The target is the chaperone modulatory protein CbpM from Burkholderiales.

Target sequence: MAFSNPPSSVRRHFTVEAELLDRDALDIESLAHTCSVSAEWVVERVESGLLGAESEGGGRAAWRFTSTQVVRARRIARLERDMDANPELAALVSDLVEEVQALRRQLHGS

Starting binder sequence: MLSDEEIEEIVKEKLKKYIGGAKNFDKIVAYFSELVRELNKYAPKGTEKLKKHLERLKEKKEKAKSPRYKQLLEVEIEIIEAILEYVEKS

Here is the predicted structure of the unmutated complex.
Amino acid sequence: MAFSNPPSSVRRHFTVEAELLDRDALDIESLAHTCSVSAEWVVERVESGLLGAESEGGGRAAWRFTSTQVVRARRIARLERDMDANPELAALVSDLVEEVQALRRQLHGS
Amino acid sequence: MLSDEEIEEIVKEKLKKYIGGAKNFDKIVAYFSELVRELNKYAPKGTEKLKKHLERLKEKKEKAKSPRYKQLLEVEIEIIEAILEYVEKS
């Protein structure tokens, strides 16, 4: 019976995947690491409304970031770092990028 | 349709008022202008989507607590309105 692979990886998957069931979702620490920023950087931008987060309550520890939110956070961080943009400007530019991409997708799909 | 030069002049003038002291102001203007040129290029076929984006920007502006963020949202709102006005006159 070819169940040999599942026991070890299933236990690891079960434990790790239970903690990471939303594979596209990162916690604050993982997002901060991916963006090369501090956890405080992430908190400030979520609380000011520049960056979104998923939450079921329970405060900051319960925040999760979808892949779309991760891409946006990485762009904001890059604009702040590389162009010395303030957070509000970086967020606005990121909104514009997202809209351009959505419009391109619609037109190229036709 | 707004020309590439008109877009850059509008973006530069409006951003200079709010971030004119930034070290990378010219790079920011160039990047923002390129994005606006993309919107302008595709706006005739994407008018409804751009109008919905404009509505979202206006709602964000009403809810924003930071005066700086409100001012930046107004810059984009004005630019989007100019693009739409041109498209609808055509």

All structures and binding outcomes here come from computational prediction, and none has been measured in an experiment.

What happens when the starting binder receives L15N/Y42W/R68Q?

Result: The mutant is predicted to be strongly deleterious. Originally, Y42 in the binder's second helix rests against target L103, R104 and L107, while L15 only grazes target L89 and R68 grazes target N86 and E88. The mutant cannot be placed reliably on the target, so no single substitution can be blamed. The starting design remains the running best.

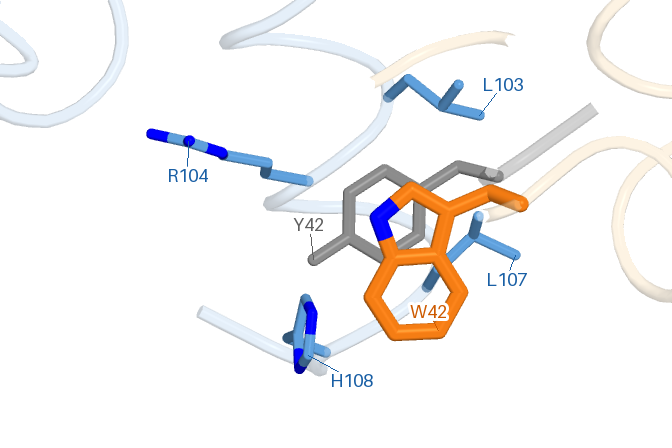
Y42W beside target L103, R104, L107 and H108, with the old side chain gray, the new one orange and target residues blue. Throughout, dashed lines are the polar contacts of just the one model drawn; the description keeps to bonds found in a majority of the models.

How does F32V, in the second helix, fare?

Result: It is predicted to be neutral. Phenylalanine lies against target L92, V93 and L96, whereas the smaller valine just reaches the latter two. Small gains and losses elsewhere may balance out, but the contacts do not clearly explain the tolerance. F32 stays.

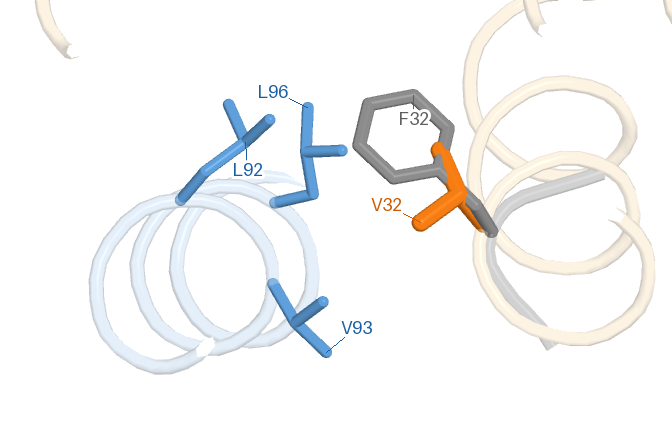
F32V with target L92, V93 and L96.

What does R68M do in the fourth helix?

Result: This substitution is predicted to be beneficial. Arginine makes only glancing contact with target N86 and E88, while methionine settles against E88. A flexible, nonpolar side chain may suit the carbon stem of that glutamate. The mutant becomes the running best.

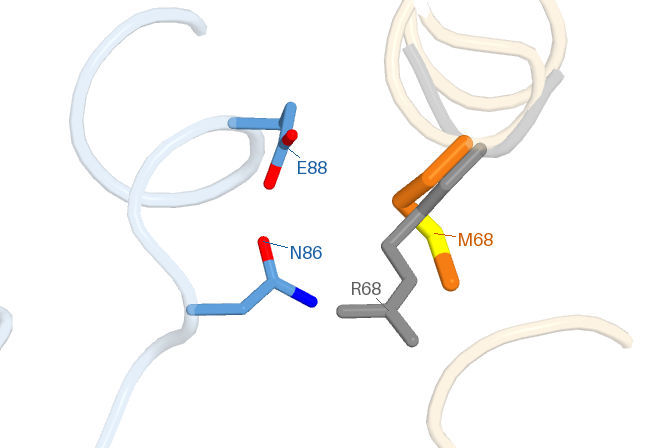
R68M with target N86 and E88.

What about L72K, one turn along that helix?

Result: The change is predicted to be strongly deleterious. Leucine sits against target E88 and L89, and with lysine no dependable binding arrangement emerges. A charge may be costly in a place that leucine fills with nonpolar bulk. L72 is kept.

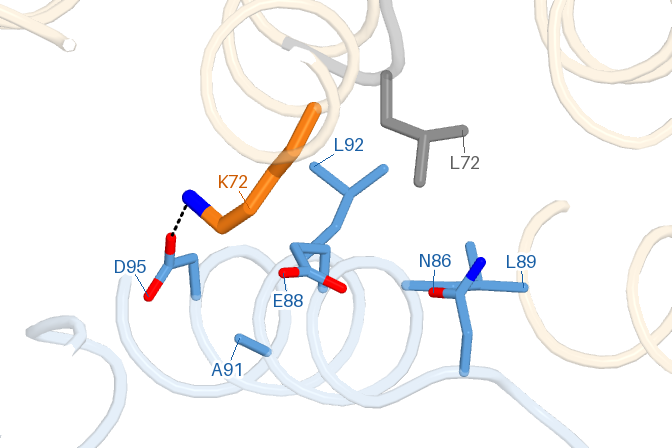
L72K among target residues including E88, L89 and L92.

How does the third helix take H53I?

Result: Isoleucine is predicted to be beneficial. Histidine both touches target E99 and hydrogen-bonds to it. Isoleucine keeps only the packing, and binder K60 gains contact with target D95. The hydrogen bond seems dispensable, perhaps because water serves the glutamate just as well. H53I joins the running best.

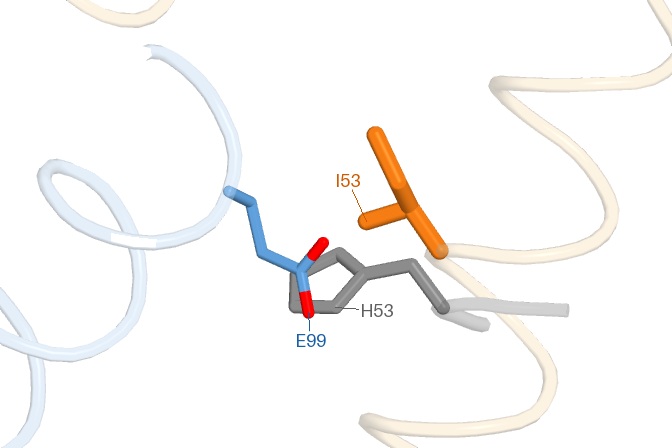
H53I with target E99.

What follows from R56E/L73K/E76K?

Result: Together they are predicted to be deleterious. Binder position 56 loses its salt bridge to target E99. K73 trades leucine's contact with target L92 for a salt bridge to D95, and K76 pairs with E99 while still touching L92 and L96. The new ion pairs apparently fail to repay what is lost, though the individual effects are unresolved. The running best is unchanged.

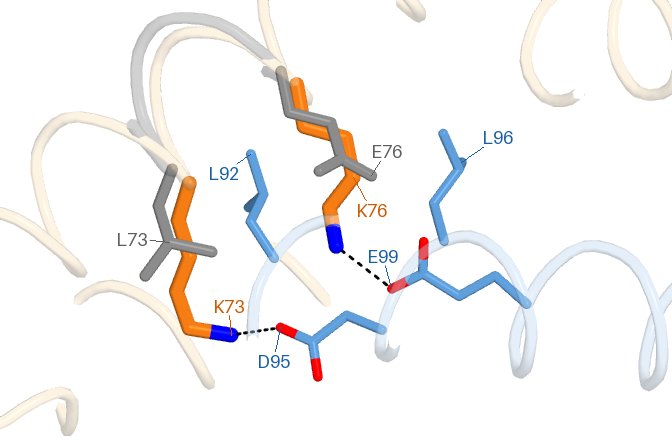
E76K and L73K with target L92, D95, L96 and E99.

What is the effect of Y31R/F32M/M68W?

Result: The combination is predicted to be neutral. Of tyrosine's target partners, L79, M83 and V93, R31 retains only M83. M32 keeps target V93 and L96 but gives up L92, and W68 meets target E88 as methionine does. A new hydrogen bond from binder N24 to the backbone of target D84 may offset the thinner packing. None of these substitutions is carried forward.

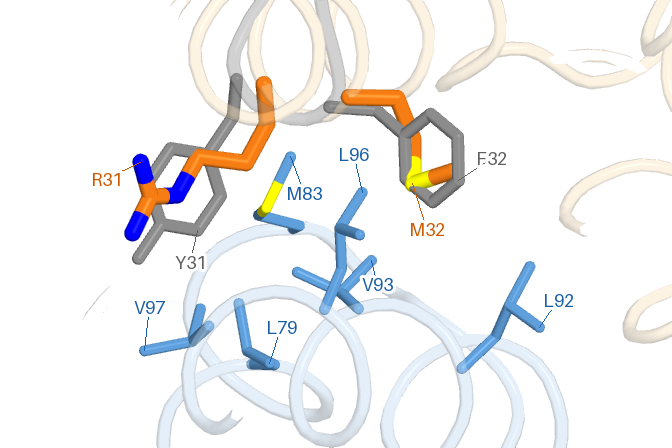
Y31R and F32M with target L79, M83, L92, V93, L96 and V97.

Where does N24R/S33V/S66N lead?

Result: This mutant is predicted to be beneficial. In the loop before the binder's second helix, N24 touches target M83 and hydrogen-bonds to its backbone. R24 engages target D84 instead, through packing, a backbone hydrogen bond and a salt bridge, while neighbouring F25 gains target A85, N86 and L89.

In the loop before the fourth helix, N66 preserves serine's hydrogen bond to target E88 and adds packing. Position 33 has no lasting target contact in either form. Better anchoring of the loops is a plausible explanation, but no substitution is isolated. All three enter the running best.

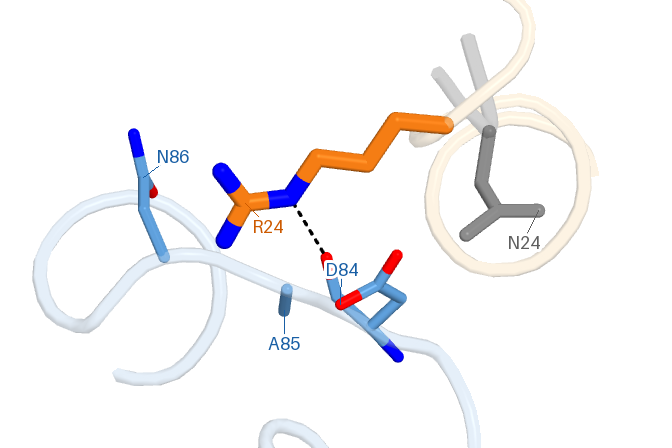
N24R with target D84, A85 and N86, the old binder overlaid on the new pose.

What does E76Q do in the fourth helix?

Result: The prediction is neutral. Glutamine touches target L92 and L96 just as glutamate does, without placing a negative charge near target D95. That repulsion appears to cost little, and E76 stays.

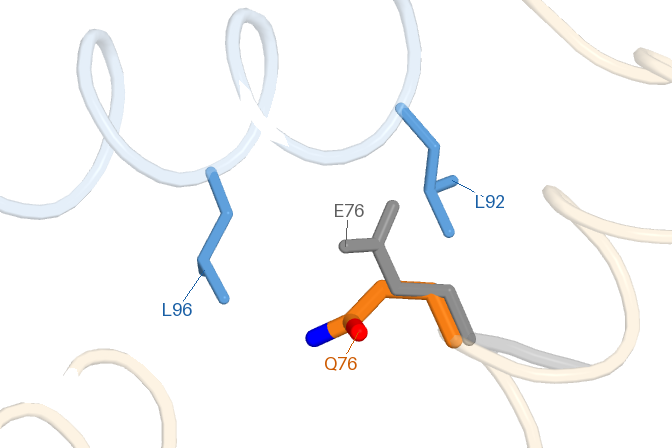
E76Q with target L92 and L96.

How does L39M fare in the second helix?

Result: Methionine is predicted to be neutral. It keeps leucine's contact with target L96 and exchanges V100 for L103. Either nonpolar side chain seems to suit this hydrophobic stretch, so L39 remains.

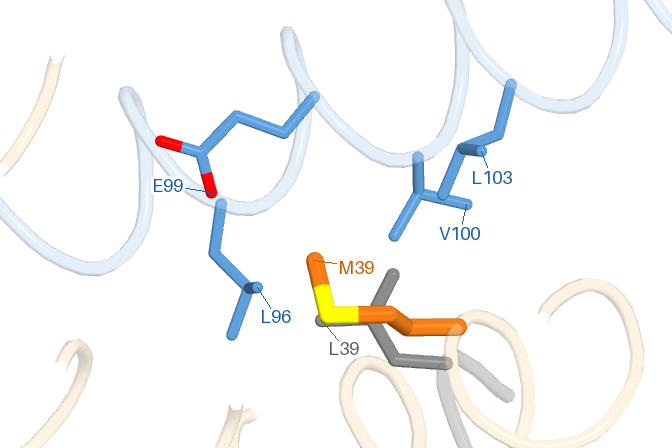
L39M with target L96, E99, V100 and L103.

What comes of the loop substitution N66L?

Result: This too is predicted to be neutral. Leucine gives up the hydrogen bond to target E88 but lies against S48, L50 and E88. Broader packing may compensate for the lost polar contact. The running best keeps N66.

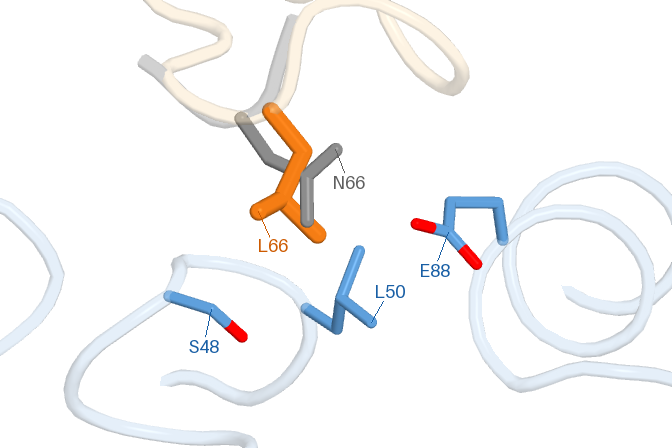
N66L with target S48, L50 and E88.

What happens with L72P/L73R/E76I, all in the fourth helix?

Result: The trio is predicted to be strongly deleterious. P72 loses leucine's contacts with target E88 and L89, retaining only L92. R73 leaves target L92 for a salt bridge to D95, while I76 still meets L92 and L96. Binder R24 also loses its polar links to target D84. Proline tends to disrupt helices and is a likely culprit, but it is not tested alone. The mutant is set aside.

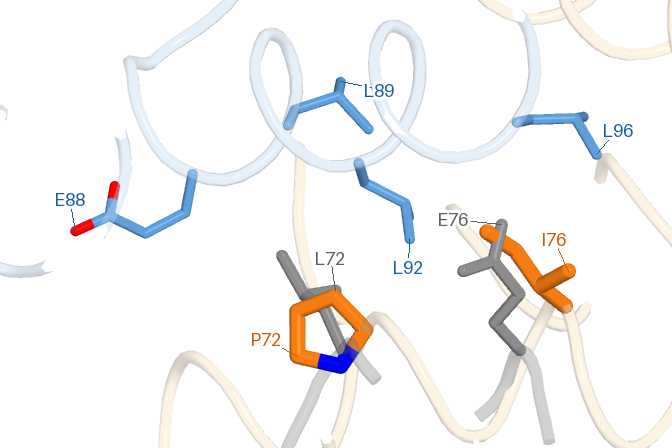
E76I and L72P with target E88, L89, L92 and L96.

How does the third helix respond to R56K?

Result: The exchange is predicted to be neutral. Arginine forms a salt bridge with target E99, whereas lysine finds no lasting partner. The bridge therefore looks optional, which suggests that its loss alone does not explain R56E/L73K/E76K. R56 is retained.

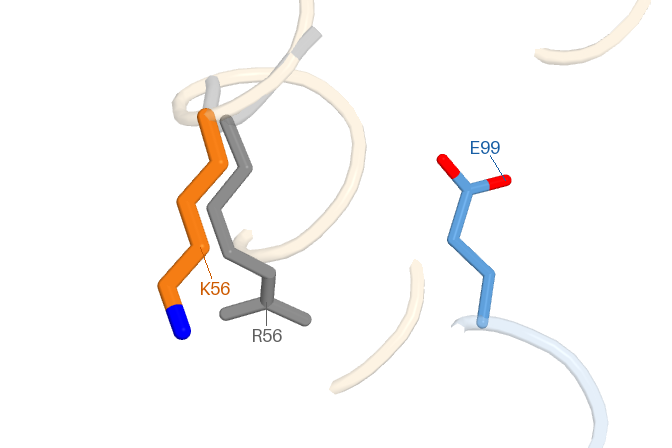
R56K with target E99.

What does F25Y change?

Result: Tyrosine is predicted to be neutral at this loop position. Both rings rest on target A85, N86 and L89, and the added hydroxyl gains no partner on the target. F25 stays.

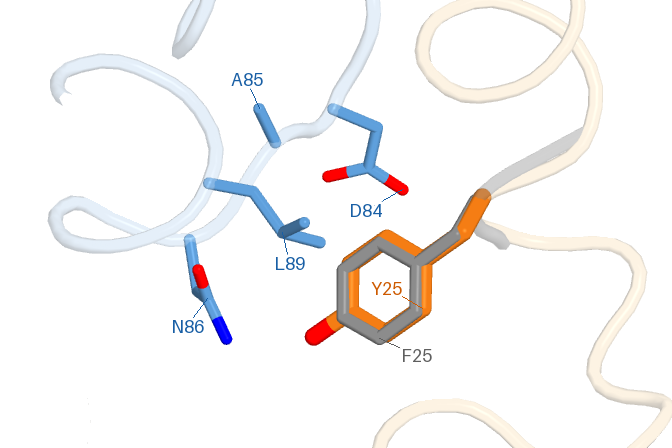
F25Y with target D84, A85, N86 and L89.

How does the second helix take K27W/F32Y/L39V?

Result: The set is predicted to be deleterious. W27 extends lysine's contact with target M83 to L79, A85 and V93. However, Y32 holds only target L96, and V39 loses L96 and V100, merely brushing L103. The binder shifts, and its F25 leaves target A85 and N86. A larger residue at one end and thinner packing further along may unseat the helix. The running best stands.

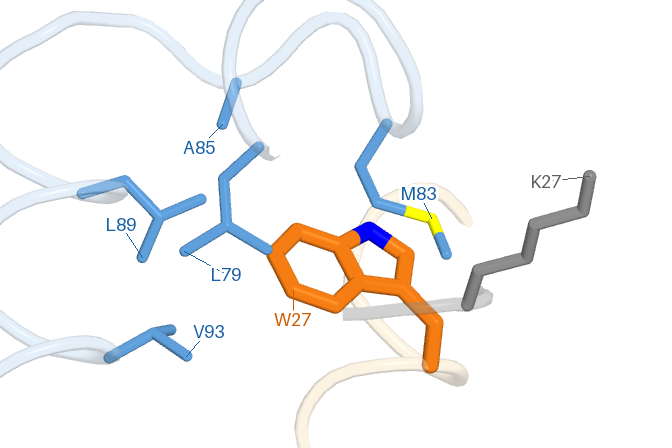
K27W with target L79, M83, A85, L89 and V93, the old binder overlaid on the new pose.

What is the effect of L72V?

Result: Valine is predicted to be strongly deleterious. Leucine here touches target E88, L89 and L92, and the valine mutant has no trustworthy placement on the target. Since valine is also nonpolar, leucine's reach and shape probably matter as well as its lack of charge. L72 remains.

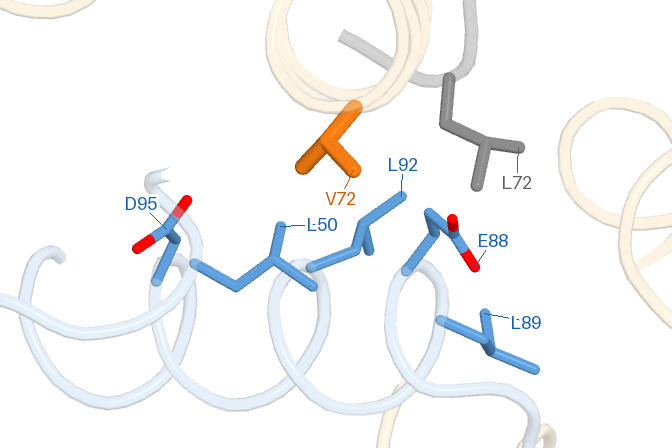
L72V among target residues including E88, L89 and L92.

What follows from I53H/R56N/L72R?

Result: These substitutions are predicted to be strongly deleterious. H53 restores the hydrogen bond to target E99, while N56 loses the salt bridge to it. The binder's new R72 pairs with target E88 and D95, hydrogen-bonds to the backbone of G49 and touches A91 and L92. Yet it loses target L89 and approaches the target's own positively charged R72.

The binder shifts and the contacts of its R24 and F25 diminish. The outcome fits the other replacements of L72, although undoing H53I may also contribute. Nothing is carried forward.

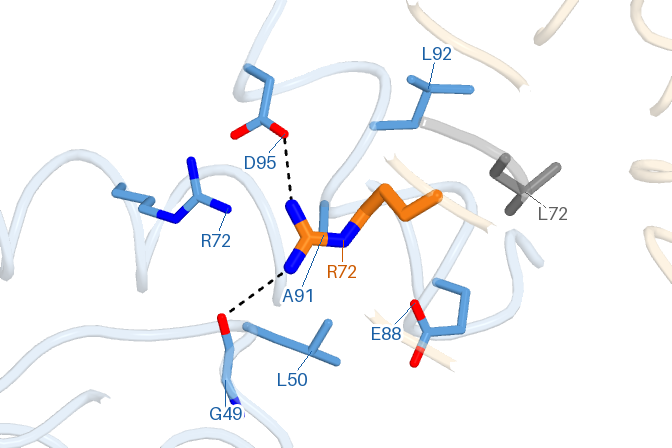
Binder L72R with target G49, L50, R72, E88, A91, L92 and D95.

What does K63A do in the third helix?

Result: It is predicted to be neutral. Lysine and alanine both only skim target S8, so this position seems peripheral. K63 is kept.

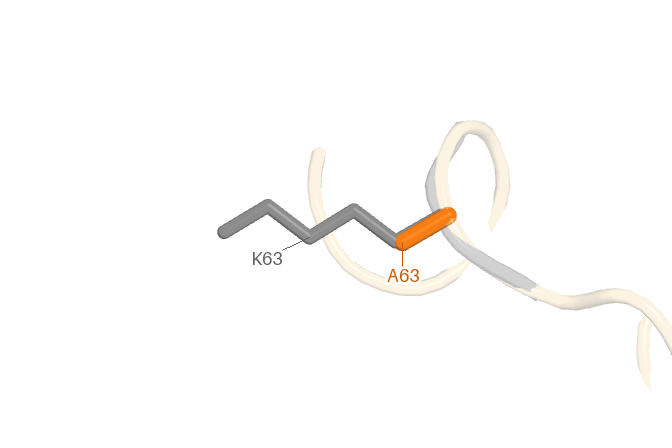
K63A, with no target residue near enough to be drawn.

How does E38K/K63L/E76I fare?

Result: The mutant is predicted to be neutral. K38 still touches target V100, but the salt bridge to R104 gives way to neighbouring positive charges. L63 has no lasting target contact. I76 keeps target L96, loses L92 and removes the negative charge near D95. The effects may be small or may cancel, and the running best is unchanged.

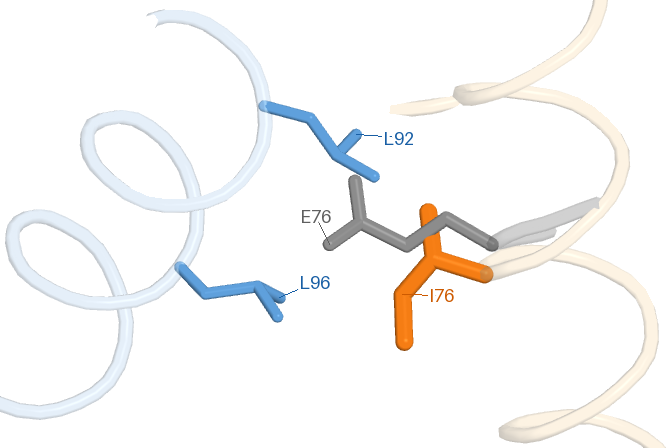
E76I with target L92 and L96.

The best design overall carries N24R/S33V/H53I/S66N/R68M. Its modelled interface is confident, and it is predicted to bind far better than the starting design.

Final binder sequence: MLSDEEIEEIVKEKLKKYIGGAKRFDKIVAYFVELVRELNKYAPKGTEKLKKILERLKEKKEKAKNPMYKQLLEVEIEIIEAILEYVEKS

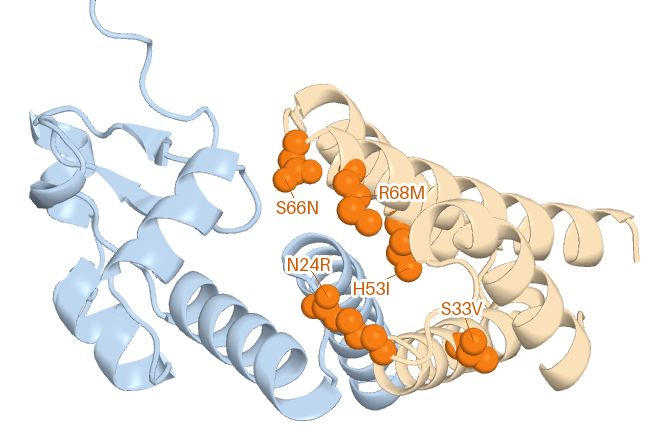
The final complex, with the target pale blue, the binder pale orange and side chains that differ from the start as orange spheres.

What, then, does this target want from a binder? The predictions favor nonpolar coverage of target L79, M83 and the helical face from L89 to L107. Binder I28, Y31, F32, L35, L39 and Y42 supply it from the second helix, with L72 and L73 from the fourth. Leucine at 72 is the clearest preference, since every mutant replacing it fares far worse, while positions 32 and 39 tolerate some nonpolar alternatives.

Around that core, the predictions favor methionine at binder position 68 against target E88 and isoleucine at 53 against target E99. They also favor the set containing R24, which pairs with target D84, and N66, with an aromatic ring at 25 resting on the adjoining target loop. Binder positions 56, 63 and 76 appear more permissive. The changes to avoid are shortening or charging position 72, trading the packing of L73 for a salt bridge (seen only in combination), and reshaping several second-helix contacts in a way that shifts the binder.